# Reading an antibody interface, substitution by substitution

The target is 2-amino-4-hydroxy-6-hydroxymethyldihydropteridine pyrophosphokinase from Prevotellaceae, possibly one domain of it: MKSKRVKIVIALGSNVDQEAHIQKAKKWLEATFEDMTFGTSLWTEPIGLSSDKFLNTLGVGYTNVNMERTLLAIKNIERKCGRRVAGSRKGIIAVDIDLLLFDSERLHETDWNRGYVKNLLQQLGVSID

The starting binder is an antibody Fv: VH: QVQLVQSGAEVKKPGASVKVSCKASGYSFTSRHMHWVRQAPGQGLEWMGYINPHSGDTKYNEKFKGKATMTSDTSASTAYMELSSLRSDDTAVYYCARGDSRGPLALAYWGQGTTVTVSS VL: DIVMTQSPSTLSASVGDRVTITCKASQSIDIDLAWYQQKPGKAPKLLISDASNLESGVPSRFSGSGSGTEFTLTISSLQPDDFATYFCQQYEDLSFTFGQGTKLEIK

Modelled complex:
Amino acid sequence: MKSKRVKIVIALGSNVDQEAHIQKAKKWLEATFEDMTFGTSLWTEPIGLSSDKFLNTLGVGYTNVNMERTLLAIKNIERKCGRRVAGSRKGIIAVDIDLLLFDSERLHETDWNRGYVKNLLQQLGVSID
Amino acid sequence: QVQLVQSGAEVKKPGASVKVSCKASGYSFTSRHMHWVRQAPGQGLEWMGYINPHSGDTKYNEKFKGKATMTSDTSASTAYMELSSLRSDDTAVYYCARGDSRGPLALAYWGQGTTVTVSS
Amino acid sequence: DIVMTQSPSTLSASVGDRVTITCKASQSIDIDLAWYQQKPGKAPKLLISDASNLESGVPSRFSGSGSGTEFTLTISSLQPDDFATYFCQQYEDLSFTFGQGTKLEIK
């Protein structure tokens, strides 16, 4: 059976128990999507939050479903990794998982200009225009 | 067409080891985890663990840590499971299985099973 | 670990009967549940994923329902080919626990 899989780029960020939360999210993403490859983890300062530093990475892989179902899968992984609405209101982020690219469609456009995102995209061999 | 073909039946003595193979075809071998499932005679199914052939990463059911070792050879599109220090209660059918590429983590594709018999 | 408990352990029924098999989870698994059919000497076959999604090629007399902690597999009109053992499995977490199985015997 030929697969019509499409390329995705996913961003991960955490500001509490950062290494553990990032690793848990990676395991779920690897189980859910195909051929996930992650860049190095990079620390950034929180923006507009009084919290610990963020640990961030990007992953590149493939999905076999449309964007809507891909976004639902990502939301479900956030829930399983301990994302809490109350924690978000307090500036505590167990893990944020954001879809940045689906095939040729870019999401979260402002994130593409951030220094750490450009760094990780280059590491992973993803072209930026 | 996805196909998982396992190595043949094995008869072993207690204390020996056995390595079961699962050769995959019809898809990109690294694209999905390979799972291993045990079924003792007359018993139910037990999940043993998986390997991610893309990274080599593994996850084991705690019950089988130290008993089972899962590996893969991407150039041969083959996953392996080795059982060490065999005992008679390791007698079972061992299956490899793979999830569906389009959705849930349910195991859509199964090998034919490999019977391992441990007797003196 | 999430424990999956099936009932009944053995079920006897006649061709044409409506049959229901139950699977209970020790904690909520949302809809992350699969049903498998296994015939003697054969590998399991995936029938249903995500509690209610019928897999391609599976007869429409099979259906699944439930969410949270209680799930059912229903065969609306039992056929001779349906003699088998049925297993549920959860994948809400990465422990992939199976139920103990239900043997369906056809009279």
């Amino acid at each position: 059976m030929k697969s019509k899989r499409v390329k995705i780029v996913i961003a991960l960020g955490s500001n509490v128990d950062q290494e553990a939360h990032i690793q848990k999210a990676k395991k779920w993403l690897e189980a859910t999507f195909e051929d996930m490859t992650f860049g190095t983890s990079l620390w950034t300062e929180p923006i507009g939050l009084s919290s610990d530093k963020f640990l961030n990475t990007l992953g590149v892989g493939y999905t076999n479903v449309n964007m809507e179902r891909t976004l639902l899968a990502i939301k479900n992984i956030e829930r399983k990794c301990g994302r809490r609405v109350a924690g978000s209101r307090k500036g505590i982020i167990a893990v944020d998982i954001d879809l940045l690219l689906f095939d040729s469609e870019r999401l979260h456009e402002t994130d593409w200009n951030r220094g750490y995102v450009k760094n990780l995209l280059q590491q992973l061999g993803v072209s930026i225009d | 067409q996805v196909q998982l073909v396992q190595s043949g039946a094995e008869v072993k003595k207690p204390g020996a080891s056995v390595k079961v193979s699962c050769k995959a075809s019809g898809y990109s071998f690294t694209s999905r985890h390979m799972h291993w499932v045990r079924q003792a005679p007359g018993q139910g199914l037990e999940w043993m663990g998986y390997i991610n052939p893309h990274s080599g990463d593994t996850k084991y059911n705690e019950k089988f840590k130290g008993k089972a070792t899962m590996t893969s050879d991407t150039s041969a599109s083959t996953a392996y499971m080795e059982l060490s220090s065999l005992r008679s209660d390791d007698t079972a059918v061992y299956y490899c299985a793979r999830g569906d590429s389009r959705g849930p983590l349910a195991l859509a594709y199964w090998g034919q099973g490999t019977t391992v018999t441990v007797s003196s | 670990d999430i424990v999956m408990t099936q009932s009944p352990s053995t079920l006897s029924a006649s061709v044409g009967d409506r049959v229901t098999i139950t699977c209970k989870a020790s904690q909520s698994i949302d809809i992350d549940l699969a049903w498998y059919q296994q015939k003697p000497g054969k590998a399991p076959k995936l029938l249903i994923s995500d509690a209610s999604n019928l897999e391609s090629g599976v007869p429409s007399r099979f259906s699944g329902s439930g969410s949270g902690t209680e799930f059912t597999l229903t065969i609306s009109s039992l056929q001779p080919d349906d003699f088998a053992t049925y297993f549920c499995q959860q994948y809400e977490d990465l422990s992939f626990t199976f139920g103990q199985g239900t043997k369906l015997e056809i009279k």

Binder residues are marked HC for the heavy chain and LC for the light chain, each numbered sequentially rather than by an antibody scheme. All structures and binding outcomes here are computed predictions, not measurements.

The target site includes a helical stretch with Lys27, Trp28, Glu30, Ala31 and Thr32, followed by an acidic loop from Phe33 to Thr37. Target Asn76, Arg79, Lys80 and Arg83 form a basic patch, and Arg5, Asn64 and Val65 complete the surface.

## The heavy chain around the acidic loop

Problem 1. Would histidine in place of HC Arg102 count as an affinity-maturing substitution?

Solution. No, it sharply erodes predicted affinity. In the starting design, this CDR-H3 arginine rests against target Asn64. Histidine is shorter and mostly neutral, so lost reach or charge may matter, but the variant cannot be placed reliably on the target and the cause stays uncertain. The starting design is kept.

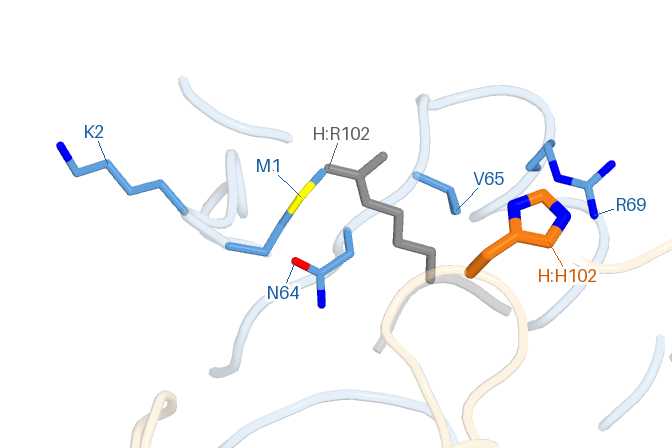
Histidine (orange) in place of HC Arg102 (gray), overlaid on the earlier design's pose, with target residues including Asn64, Val65 and Arg69 in blue. Dashes in these pictures mark polar contacts in a single prediction; a bond that most other predictions lack is treated as absent in the text.

Problem 2. Is it correct to say that lysine in place of HC Arg32 outperforms the starting design?

Solution. No, predicted performance is on par. This CDR-H1 arginine hydrogen-bonds to the backbone of target Ala31 and Thr32 and forms a salt bridge with Glu34. Lysine only grazes those residues, and the contacts do not explain why that costs so little. Arginine stays.

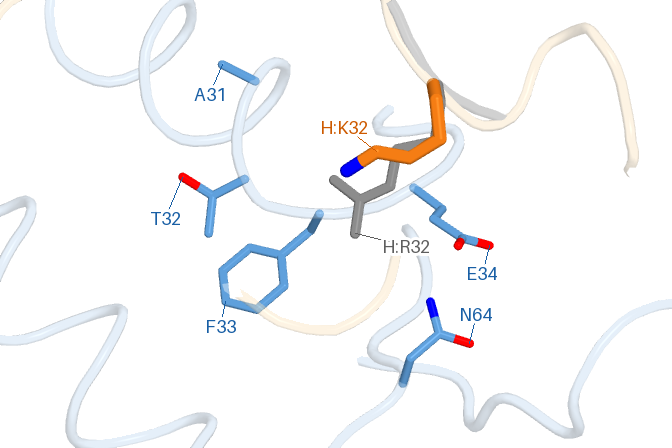
Lysine in place of HC Arg32, near target Ala31, Thr32 and Glu34.

Problem 3. Is binding preserved, improved or reduced with isoleucine in place of HC His54?

Solution. Predicted binding is greatly reduced. From CDR-H2, the histidine lies against target Asp35 and hydrogen-bonds to Thr37 and the backbone of Met36. The isoleucine variant has no dependable bound arrangement, plausibly because a hydrocarbon side chain cannot satisfy this loop's polar groups. Histidine stays.

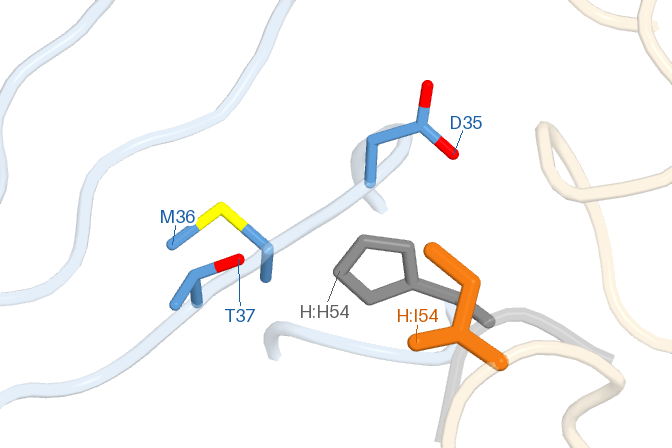
Isoleucine in place of HC His54, overlaid on the earlier design's pose, with target Asp35, Met36 and Thr37.

Problem 4. With asparagine in place of HC Ser55, does the antibody bind less well than the starting design?

Solution. No, it is predicted to bind better. Serine at this CDR-H2 position makes no lasting target contact, whereas asparagine hydrogen-bonds to target Glu30. Its longer side chain probably brings a donor within reach of the carboxylate. HC Arg32 also settles against target Glu34. This variant becomes the best design so far.

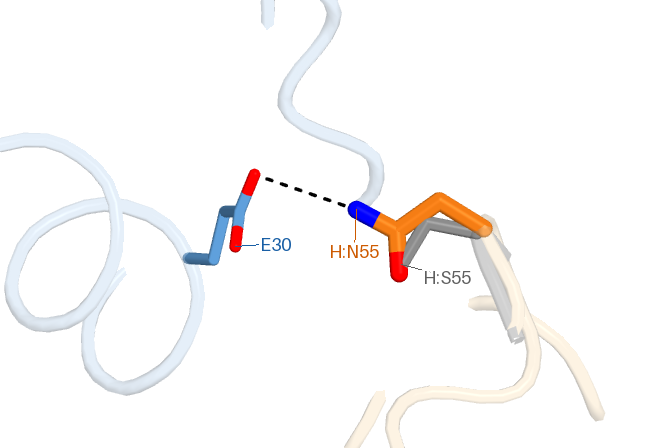
Asparagine in place of HC Ser55, with target Glu30.

Problem 5. With HC Asn55 now next door, what does isoleucine in place of HC His54 do to affinity?

Solution. It lowers predicted affinity steeply. The histidine's hydrogen bonds to target Met36 and Thr37 are again forfeited, and no trustworthy complex emerges. The neighbouring asparagine apparently cannot compensate, so the design from step 4 stands.

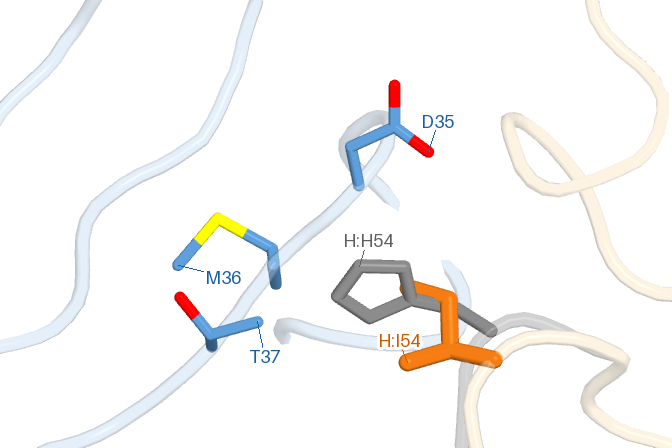
Isoleucine in place of HC His54, beside target Asp35, Met36 and Thr37.

Problem 6. Can you judge whether isoleucine in place of HC Met34 makes a better or a worse binder?

Solution. A better binder, by prediction. Neither residue at this CDR-H1 position holds a contact with the target, so the contacts do not explain the gain. The position usually faces into the antibody domain, where a branched side chain might steady the loop. HC Ile34 is carried forward.

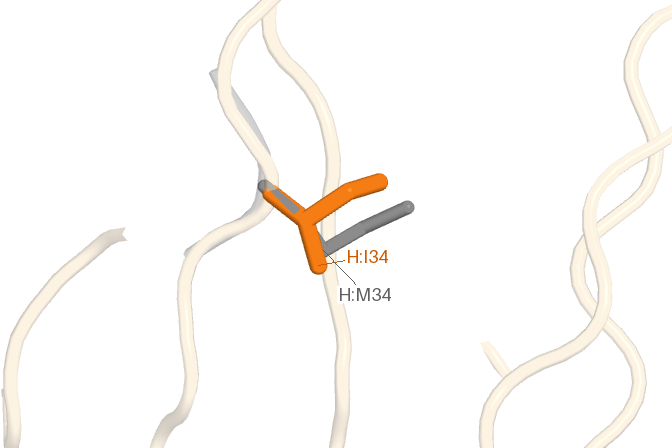
Isoleucine in place of HC Met34, with no target residue near enough to show.

Problem 7. Would lysine in place of HC His54 mature affinity?

Solution. No, it erodes predicted affinity. In the best design so far, histidine hydrogen-bonds to target Thr37 and the backbone of Asp35 and Met36. Lysine keeps only the packing against Asp35. HC Thr30 and Ser31 also lose their hydrogen bonds to target Asp35, as does HC Asn55 to target Glu30, although LC Asp30 and Asp32 gain contacts with target Arg79.

A positive charge might seem suited to an acidic loop. Taken together, however, lysine and isoleucine suggest that the loop prefers polar atoms held in position by a compact ring. Histidine is retained.

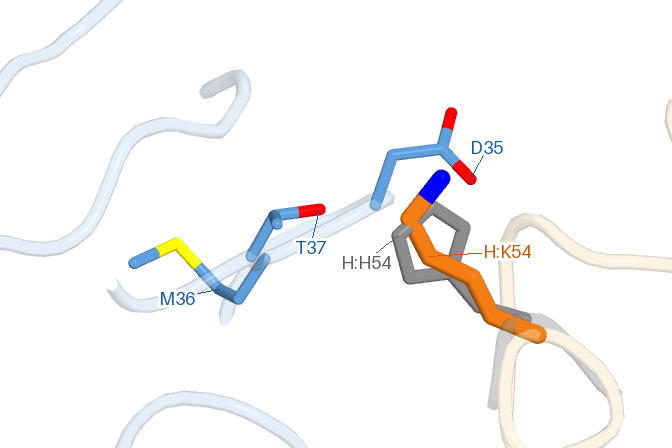
Lysine in place of HC His54, with target Asp35, Met36 and Thr37.

## Both chains, from the helix to the basic patch

Problem 8. Is it correct that alanine in place of HC Gly103, together with tyrosine in place of LC Asp30, outperforms the best design so far?

Solution. Yes, the pair is predicted to outperform it. In CDR-L1, the aspartate's salt bridge to target Arg79 gives way to a tyrosine lying against Asn76 and Arg79. An aromatic ring offers a broad face to such flat amide and guanidinium groups. In CDR-H3, neither glycine nor alanine consistently touches the target, though alanine may stiffen the loop.

Elsewhere, salt bridges form from HC Arg32 to target Glu34 and from HC Asp57 to target Lys27, and HC His54 gains a hydrogen bond to target Asp35. HC Arg32 loses its bond to the backbone of target Ala31, while target Asn64 loses a hydrogen bond with HC Ser101 and packing with HC Arg102. Neither substitution can be credited alone, and both are carried forward.

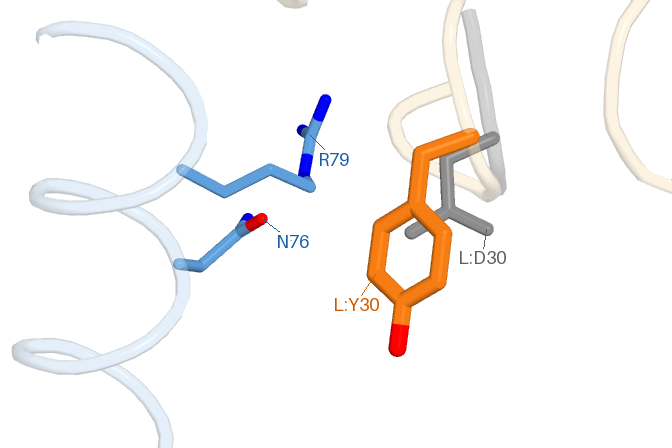
Tyrosine in place of LC Asp30, with target Asn76 and Arg79.

Problem 9. Is binding preserved, improved or reduced with leucine in place of HC His33 and tyrosine in place of LC Glu92?

Solution. Modelled binding is much reduced. The CDR-H1 histidine covers target Glu30 and Ala31, while leucine meets only Ala31. The CDR-L3 glutamate forms salt bridges with target Arg79 and Arg83, while tyrosine simply leans on Lys80. LC Tyr30 and Asp32 both let go of target Asn76, and LC Asp32 loses its bridge to target Arg79. Lost charge pairing is a likely contributor, but this step does not separate the substitutions. Neither is kept.

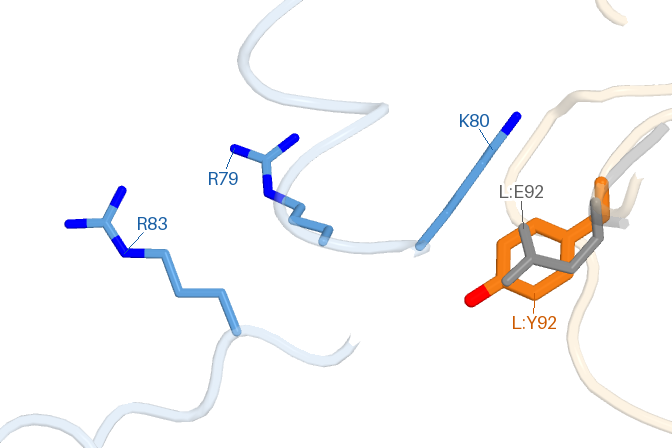
Tyrosine in place of LC Glu92, with target Arg79, Lys80 and Arg83.

Problem 10. With tryptophan in place of HC Arg32 and arginine in place of LC Asp32, does the variant bind less well than the best design so far?

Solution. Yes, it is expected to bind far less well. HC Arg32 had engaged target Glu34 and the backbone of Thr32. LC Asp32, in CDR-L1, had hydrogen-bonded to target Asn76 and paired with Arg79 and Lys80. The variant's placement is too uncertain to read new contacts. A bulky ring by the acidic loop, a positive charge facing the basic patch, or both could be responsible. Both substitutions are dropped.

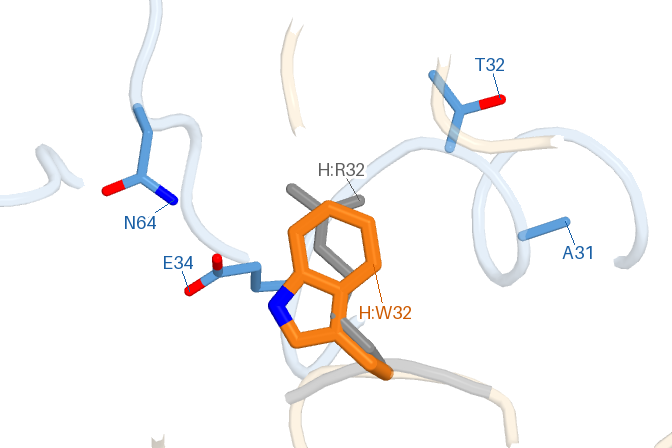
Tryptophan in place of HC Arg32, overlaid on the earlier design's pose, with target Ala31, Thr32, Glu34 and Asn64.

## The CDR-H2 and CDR-L2 loops

Problem 11. What does lysine in place of HC Asn55 do to affinity?

Solution. Nothing meaningful; computed affinity holds steady. The hydrogen bond to target Glu30 becomes a salt bridge with added packing. HC Ser101 gains a hydrogen bond to target Asn64, while HC His54 loses its bond to the backbone of target Met36. Compared with serine, reaching target Glu30 seems to matter more than carrying a charge. Asparagine stays.

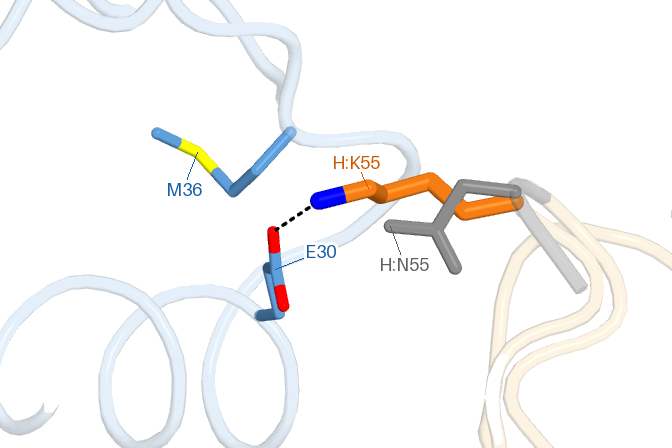
Lysine in place of HC Asn55, with target Glu30 and Met36.

Problem 12. Could you assess whether serine in place of LC Asn53 and glutamine in place of LC Glu55 make a better or a worse binder?

Solution. Neither; predicted binding stays comparable. These CDR-L2 positions have no persistent target contact before or after, which probably explains their tolerance. HC His33 gains a hydrogen bond to the backbone of target Glu30 without evident benefit. The substitutions are not carried forward.

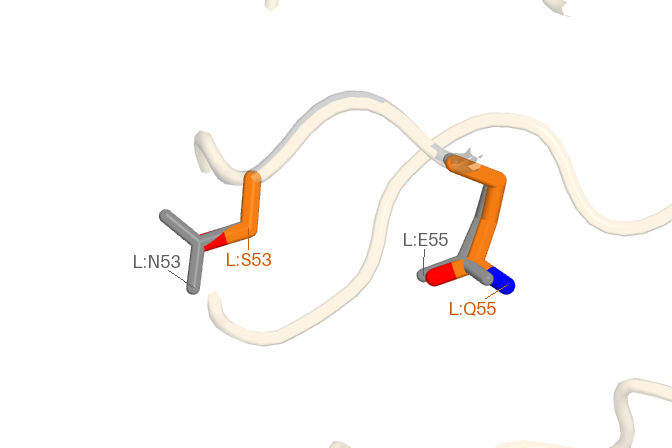
Serine in place of LC Asn53 and glutamine in place of LC Glu55, with no target residue near enough to show.

## The basic patch and the helix face

Problem 13. Would methionine in place of LC Glu92 be an affinity-maturing substitution?

Solution. No, modelled affinity falls. Methionine rests on target Lys80 but cannot reproduce the salt bridges to Arg79 and Arg83. LC Tyr30 and Asp32 lose their contacts with target Asn76, and HC His54 loses a hydrogen bond to target Asp35. Because it is made alone, this substitution supports the inference from step 9 that the position benefits from a negative charge. Glutamate stays.

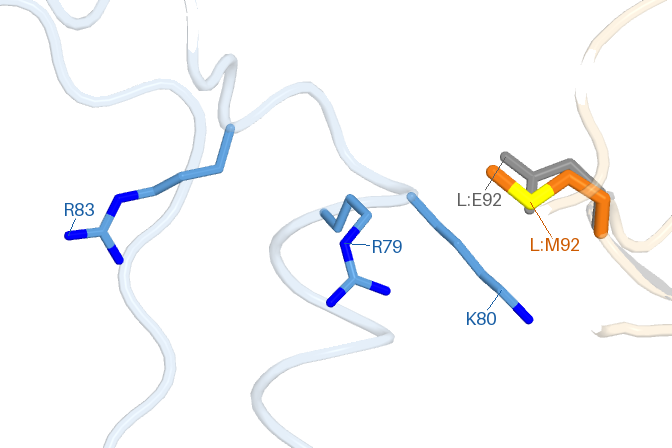
Methionine in place of LC Glu92, with target Arg79, Lys80 and Arg83.

Problem 14. Is it correct that alanine in place of HC His33, with glutamine in place of LC Asp32, outperforms the best design so far?

Solution. No, it is predicted to underperform by a wide margin. The small alanine gives up the histidine's packing against target Glu30 and Ala31. Glutamine touches and hydrogen-bonds to target Lys80, but lacks the aspartate's salt bridges to Arg79 and Lys80 and its bond to Asn76. LC Tyr30 also leaves target Asn76, while the backbone of HC Thr58 gains a hydrogen bond to target Lys27. Lost packing and lost charge may both contribute, and neither substitution is kept.

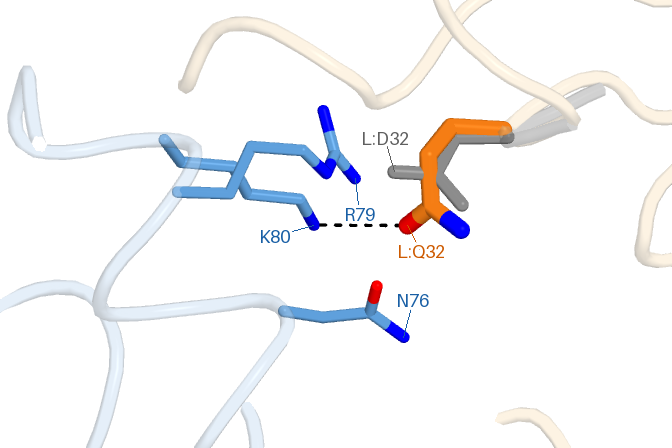
Glutamine in place of LC Asp32, with target Asn76, Arg79 and Lys80.

## The whole interface

The best design overall comes from step 8. It carries HC Ile34, HC Asn55, HC Ala103 and LC Tyr30, and is predicted to bind far better than the start, in a confidently modelled complex.

Its sequence is: VH: QVQLVQSGAEVKKPGASVKVSCKASGYSFTSRHIHWVRQAPGQGLEWMGYINPHNGDTKYNEKFKGKATMTSDTSASTAYMELSSLRSDDTAVYYCARGDSRAPLALAYWGQGTTVTVSS VL: DIVMTQSPSTLSASVGDRVTITCKASQSIYIDLAWYQQKPGKAPKLLISDASNLESGVPSRFSGSGSGTEFTLTISSLQPDDFATYFCQQYEDLSFTFGQGTKLEIK

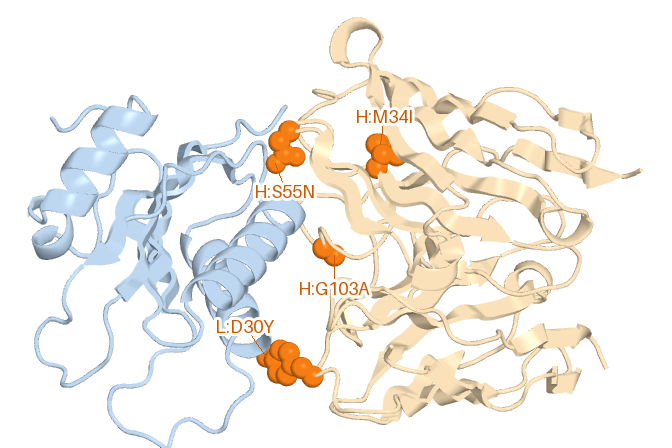
The whole final complex, with the target in pale blue, the binder in pale orange and side chains that differ from the start as orange spheres.

Along the target's acidic loop, the predictions favor well-placed hydrogen bonds, centred on HC His54 and accompanied by HC Thr30 and Ser31. Arginine or lysine serves at HC position 32, and asparagine or lysine at HC position 55 reaches target Glu30. On the adjoining helix, HC His33, Pro104 and Leu105 and LC Leu94 supply packing, while HC Asp57 pairs with target Lys27, though none of these is tested alone.

At the basic patch, the predictions favor carboxylates at LC positions 92 and 32, with the more direct evidence for LC Glu92. They also favor LC Tyr30 and HC Ala103 as a pair, and HC Ile34 and Arg102 for reasons the contacts leave open. They argue against isoleucine or lysine at HC position 54, histidine at HC position 102, and neutralizing or reversing the charges of LC Asp32 and Glu92.